Student: This site on the regulatory protein RecX from Luteococcus has a leucine sitting on a helix among arginines and acidic residues. A 75-residue minibinder is modelled against it.

Target: MAFQQRRRRRPAQEAPAQADGPDANPMDVAREIALRRLTLRDHSRQELDEALAAKEVPEDVREALLARFEELGLVNDQNFAEQWTRARRSSRKLSRAAVRRELQAKGIDRDLIDETLEPIDHESEVELATELARKKWRSVHSLPREVAYRRMAGTLARKGYSSSVVTQVLREVVQAEPEEF

Starting binder: MIMKKIFNKLFDPFRKAIKKGESLEELEDMLEIMELLVEIFEKKSSNSSVSKSEMDELKEVLRELKPLFEKLKKK

Backbone model:
Amino acid sequence: MAFQQRRRRRPAQEAPAQADGPDANPMDVAREIALRRLTLRDHSRQELDEALAAKEVPEDVREALLARFEELGLVNDQNFAEQWTRARRSSRKLSRAAVRRELQAKGIDRDLIDETLEPIDHESEVELATELARKKWRSVHSLPREVAYRRMAGTLARKGYSSSVVTQVLREVVQAEPEEF
Amino acid sequence: MIMKKIFNKLFDPFRKAIKKGESLEELEDMLEIMELLVEIFEKKSSNSSVSKSEMDELKEVLRELKPLFEKLKKK
Repeated sequence: MAFQQRRRRRPAQEAPAQADGPDANPMDVAREIALRRLTLRDHSRQELDEALAAKEVPEDVREALLARFEELGLVNDQNFAEQWTRARRSSRKLSRAAVRRELQAKGIDRDLIDETLEPIDHESEVELATELARKKWRSVHSLPREVAYRRMAGTLARKGYSSSVVTQVLREVVQAEPEEF
Repeated sequence: MIMKKIFNKLFDPFRKAIKKGESLEELEDMLEIMELLVEIFEKKSSNSSVSKSEMDELKEVLRELKPLFEKLKKK
């Protein structure tokens, strides 16, 4: 059971020995910190643990809170990994390798990352990189060919696409005529 | 809309806990989490133009759930 003081349902209950001491259970404080972050976006378990640690929440409190939130479904690394991958590929056009690095940084288990990224094959990589390259081509097609190629290759490399994907995609895009011109 | 998504994540576990006859302590803990979410969202709405109709919906859900819990407390 959480502190009644943390719920703010009753008049304030002061700590009897000291006026400035914390008047709330550490678990109630941790719960509020965690929920505030989750209202902004989903978090991985490790992400939320680090945020609580940065607020000096004791380790035993963090473990209990995270176990409870996992039980309730408020924290779910499988769901996080799936949604993160989908969002990063659709909005940022990140390669499989770049998304893998991001999920690793979020502390997602290696086996879960492998499972999440398994459907992303070479054809899927080429498709996404081609979308990005065609958009970039519209802004650089009037430049000298070597300059345009270098800028497009740089754009794809920053998204983490392999050199084989970059080479294939740029060969196809540079040879294609712009649809509007 | 984010607050409604998080709130809904707790609905199924809460309903299952009632059906299973989980302890009153478990149900109270879930209600406390839901109430804290509404308080957090209220503070955000005063700072960021969050829809008042969404807040009214969430508060209405809580108003429906609290009497059910209190009824269970009385046996």

Tutor: That is the target's Leu35. All structures and outcomes here are model predictions, untested by experiment. Each trial is compared with the parent sequence, the best design so far.

Student: The first trial is E26D with L31D. Binder Glu26 forms a salt bridge with target Arg68, while binder Leu31 has no lasting contact. Does the grip weaken or strengthen?

Tutor: It is predicted to weaken greatly, with no reliable placement on the target. Aspartate may be too short for the bridge, or a charge replacing leucine may disturb the binder's fold.

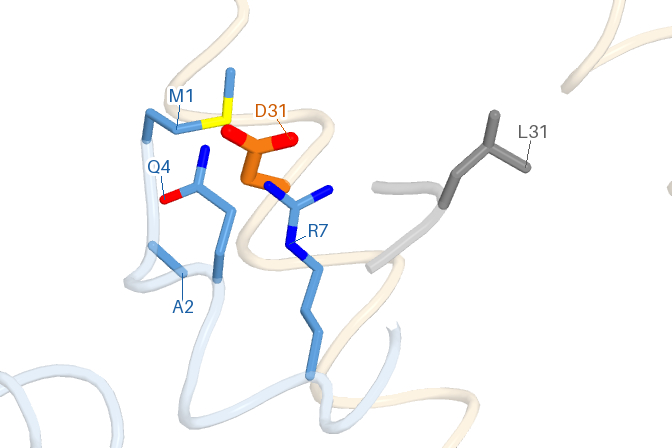
L31D, overlaid on the earlier pose near target Met1, Ala2, Gln4 and Arg7, with the old side chain gray, the new one orange and target residues blue. Throughout, dashed lines are the polar contacts of just the one model drawn; only those that persist from model to model count as bonds in the text.

Student: Next come E28K and D29F. Binder Glu28 makes no regular contact, and Asp29 pairs with target Arg31 and Arg68. Is the effect on affinity positive, negative or null?

Tutor: About null, as predicted, so the parent sequence stays. Lys28 remains out of contact, while Phe29 lies against both arginines and target Phe69 and Leu72. The added packing may offset the lost salt bridges.

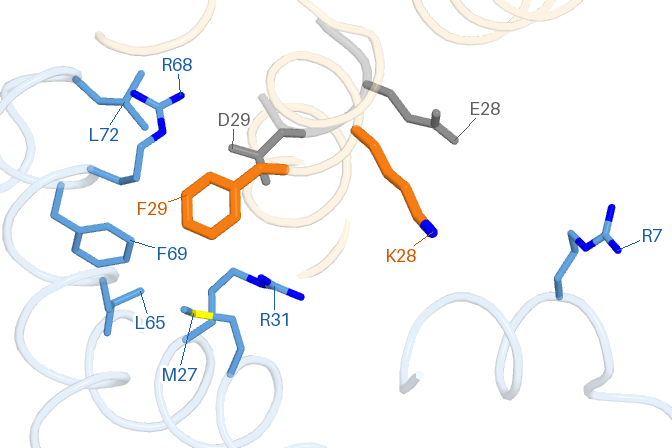
D29F and E28K, with target residues including Arg31, Arg68, Phe69 and Leu72.

Student: Binder Glu28 is off the interface, and Lys44 only grazes target Thr39 and Leu40. If E28Y with K44F were built, would it beat the parent sequence?

Tutor: Probably not; it is predicted to fall short, and its position is uncertain. Neither old residue contributes much contact, so the interface offers no clear explanation.

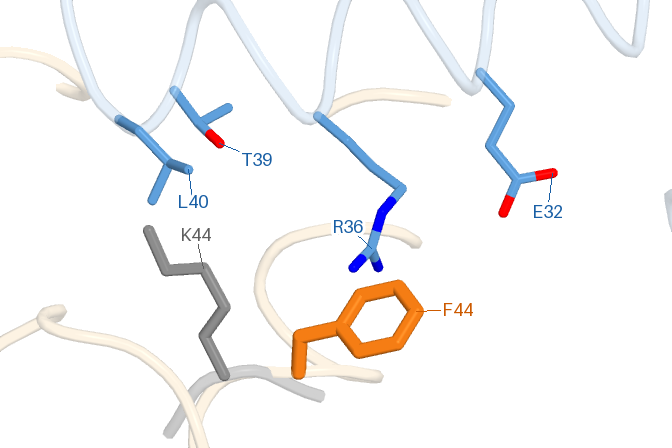
K44F beside target Glu32, Arg36, Thr39 and Leu40.

Student: Binder Leu10 rests on target Leu72 and Leu74, and binder Glu32 bridges to target Arg31. What do L10V and E32D do to the grip?

Tutor: They strengthen it greatly in the prediction, and both enter the parent sequence. Val10 keeps only Leu74, and Asp32 hardly reaches Arg31. Smaller side chains might let the helices settle better, but these reduced contacts don't explain the gain.

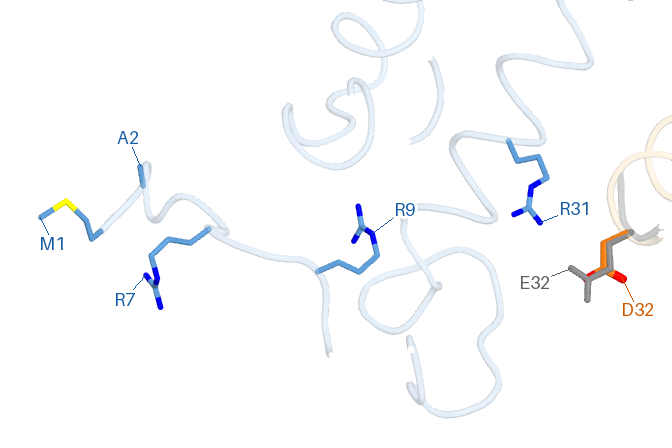
E32D with target Arg31 and nearby residues, including Arg7 and Arg9.

Student: Binder Lys9 pairs with target Asp42 and touches Leu74, while binder Phe41 leans on target Thr39. How do K9E and F41E affect affinity?

Tutor: The predicted effect is strongly negative, leaving no dependable pose. Glu9 could repel Asp42, and Glu41 puts a charge where a nonpolar ring sat. Either could be responsible.

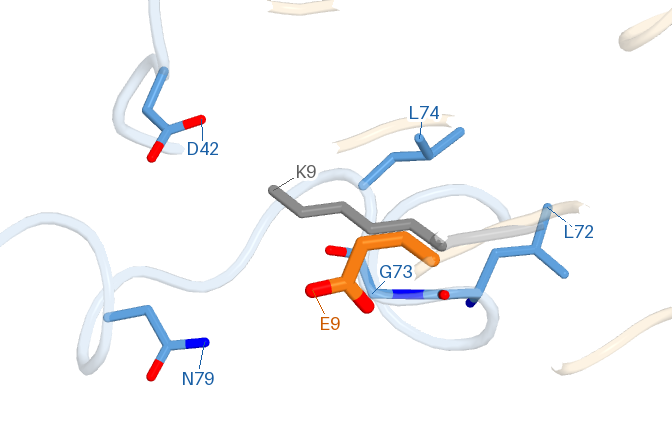
K9E, overlaid on the earlier pose near target Asp42, Leu72, Gly73 and Leu74.

Student: Would E26S with M30L outdo the parent sequence? Binder Glu26 bridges to target Arg68, and Met30 sits against target Leu72.

Tutor: Probably not; the model ranks it lower. Leu30 still meets Leu72, but Ser26 only brushes Arg68, and binder Asp29 loses its bridge to target Arg31. Weaker pairing with the arginines may be the cost, though the mutations can't be judged separately.

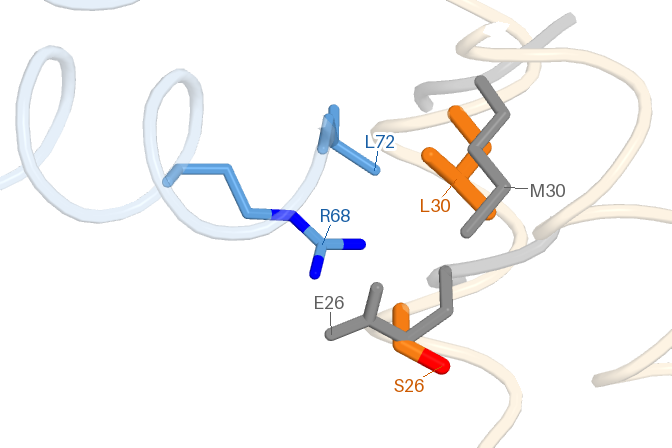
M30L and E26S beside target Arg68 and Leu72.

Student: Now K9N and L36E. Binder Lys9 contacts target Asp42 and Leu74, and binder Leu36 lies across target Arg31, Glu32 and Leu35. Is the hold tighter or looser?

Tutor: Much looser, by prediction, with no convincing bound arrangement. Asparagine cannot form a salt bridge, and Glu36 would bring a negative charge against the target's greasy Leu35 and acidic Glu32, probably a poor match for both.

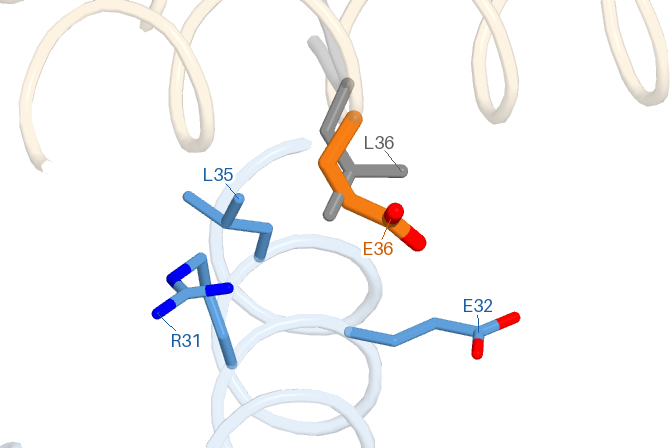
L36E with target Arg31, Glu32 and Leu35.

Student: Binder Ile6 nestles against target Leu38, Thr39 and Leu74. Is I6T, together with L36Y at that same leucine, positive, negative or null for affinity?

Tutor: Strongly negative in the model, which cannot place the binder with confidence. Threonine offers less nonpolar surface to the target's leucines, and tyrosine may be too bulky for the space Leu36 fills.

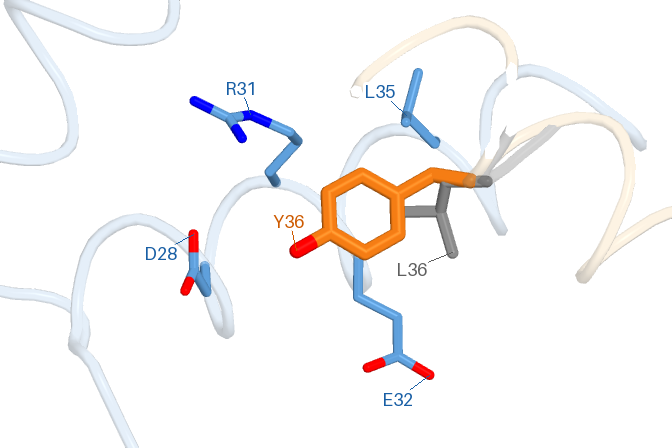
L36Y among target Asp28, Arg31, Glu32 and Leu35.

Student: Binder Ile40 covers target Leu35 and Arg36, one helical turn from binder Leu36. Would L36W with I40E bind better than the parent sequence?

Tutor: Probably not; it is expected to fall far short, again without a trustworthy pose. Both mutations alter the cover over Leu35, and I suspect crowding by tryptophan, burial of glutamate, or both.

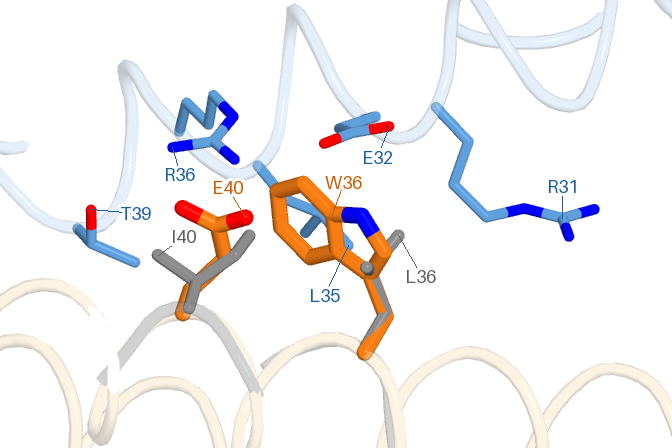
L36W and I40E, overlaid on the earlier pose near target Arg31, Glu32, Leu35, Arg36 and Thr39.

Student: Binder Asp32 scarcely meets target Arg31, and binder Lys43 sits near the likewise positive target Arg36. Do D32R and K43E weaken or strengthen the grip?

Tutor: They are predicted to strengthen it, and both are carried forward. Arg32 bridges to target Asp28 and lies along Arg31, while Glu43 pairs with Arg36. The binder's Lys9 and Glu26 lose their salt bridges, but the new charge matches, and binder Ile33 reaching target Phe69, plausibly outweigh that.

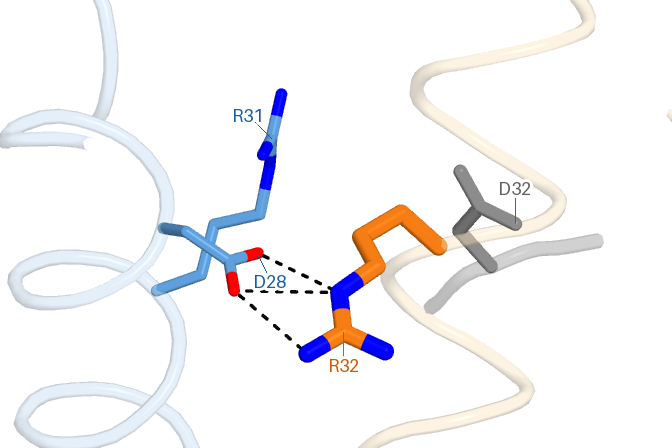
D32R with target Asp28 and Arg31.

Student: Binder Glu26 now just skims target Arg68, and Leu36 rests on target Arg31 and Leu35. What is the effect of E26P with L36I on affinity?

Tutor: Strongly negative, the model predicts. Pro26 makes no lasting contact. Ile36 keeps leucine's partners and adds target Glu32, yet binder Asp29 loses target Arg31 and Phe41 leaves target Thr39. Proline's rigid backbone or isoleucine's branching near the main chain may shift the helix.

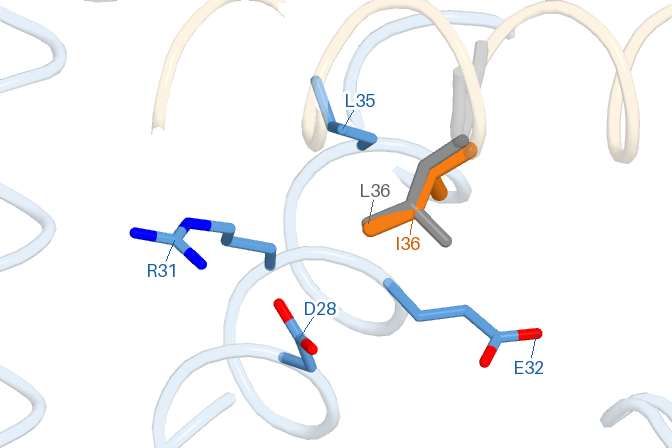
L36I among target Asp28, Arg31, Glu32 and Leu35.

Student: Binder Arg32 engages target Asp28 and Arg31, and Phe41 touches target Thr39. Would R32H with F41N improve on the parent sequence?

Tutor: Probably not; its predicted binding is weaker. His32 keeps Arg31 but loses Asp28, presumably because it is shorter and mostly uncharged. Asn41 leaves Thr39, and although binder Ile2 and Met3 take up that contact, they apparently don't compensate.

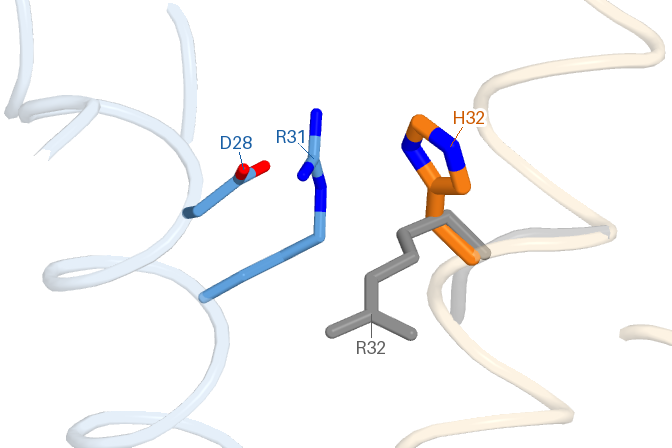
R32H beside target Asp28 and Arg31.

Student: Then D29V and M30R. Binder Asp29 bridges to target Arg31 and Arg68, and Met30 contacts target Leu72. Which way does the grip go?

Tutor: It weakens sharply in the prediction. Val29 touches only Arg68, Arg30 still meets Leu72, and binder Arg32 slips off Arg31. Valine probably gives too little packing to repay the lost bridges, while Arg30 adds positive charge near the target's arginines.

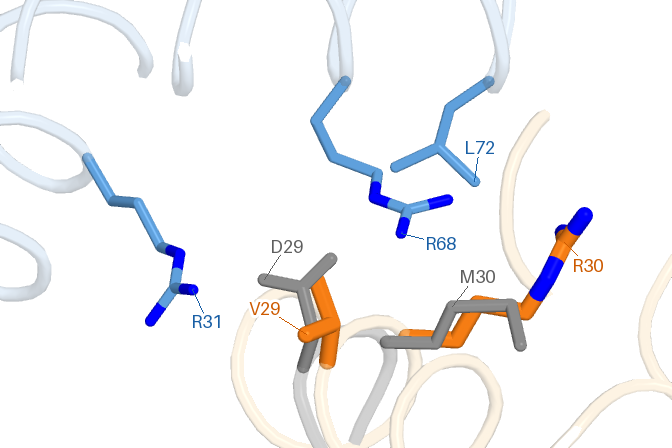
D29V and M30R with target Arg31, Arg68 and Leu72.

Student: Binder Leu37 presses on target Leu35, and Lys44 hydrogen-bonds to target Thr39. Are L37F and K44S positive, negative or null for affinity?

Tutor: Strongly negative, as computed. Phe37 hardly meets Leu35, Ser44 loses Thr39, and binder Leu36 also comes off Leu35. The ring may push the helix away, and new contacts from the binder's first helix to target Thr39 and Asp42 don't rescue it.

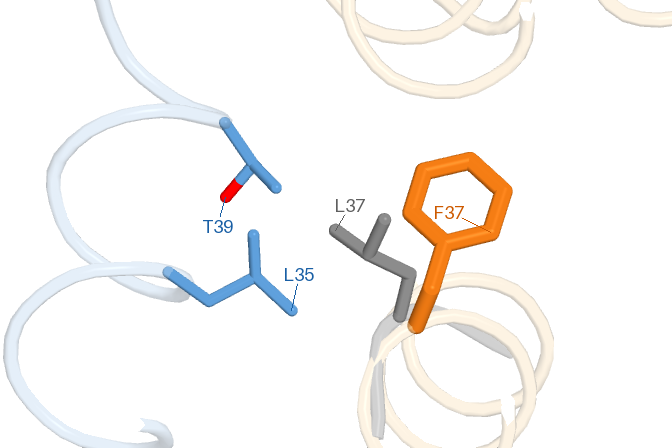
L37F beside target Leu35 and Thr39.

Student: Binder Pro13 lies against target Leu72, and Glu26 is at the fringe of target Arg68. Would P13E with E26S beat the parent sequence?

Tutor: Most likely, yes; the prediction improves, and both are kept. Glu13 retains Leu72, and Ser26 hydrogen-bonds to Arg68, with backbone involvement too. Binder Ile2 and Met3 replace Phe41 on target Thr39. Removing proline may relax the first helix. Unlike in the earlier E26S trial, Met30 remains and Glu26 has no bridge to lose, so context may matter.

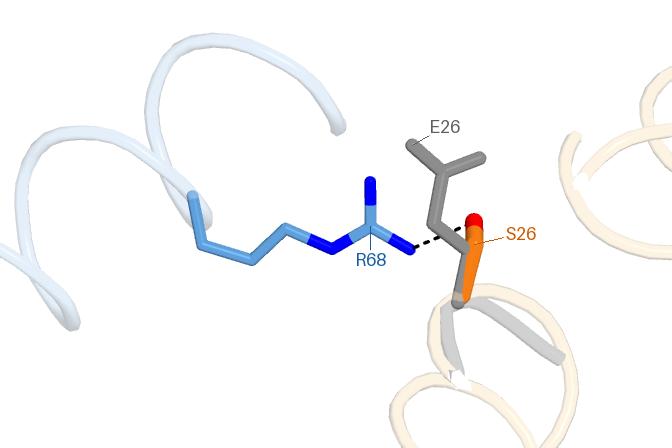
E26S with target Arg68.

Student: Which design is best overall?

Tutor: That one. It carries L10V, P13E, E26S, E32R and K43E relative to the start, and is predicted to bind far better, with a confidently modelled interface.

Final binder: MIMKKIFNKVFDEFRKAIKKGESLESLEDMLRIMELLVEIFEEKSSNSSVSKSEMDELKEVLRELKPLFEKLKKK

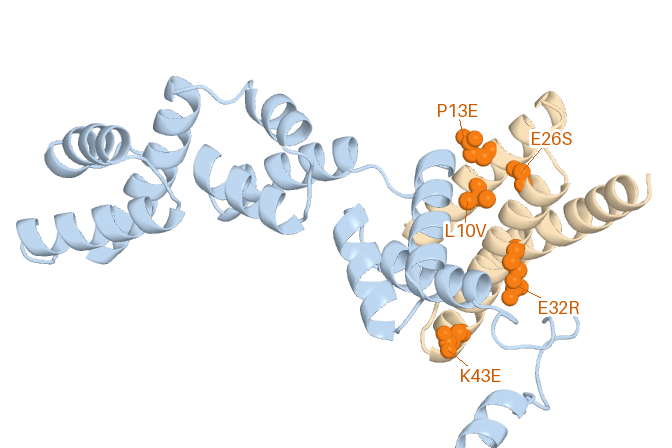
The final complex, with the target pale blue, the binder pale orange and side chains that differ from the start as orange spheres.

Student: So what does this target want from a binder?

Tutor: The predictions favor a nonpolar centre. Binder Ile33, Leu36, Leu37 and Ile40 surround target Leu35, while Ile6, Val10 and Met30 cover target Leu38, Leu74 and Leu72. Around it they favor matched polar partners: binder Asp29 for target Arg31 and Arg68, Arg32 for Asp28, Glu43 for Arg36, and, in the final context, Ser26 for Arg68.

They disfavor charges at binder positions 30, 36 and 40, and aromatic rings at 36 and 37. Every variant replacing Leu36 fares far worse, even with isoleucine. Since all mutations come in pairs, each single-residue preference remains an inference.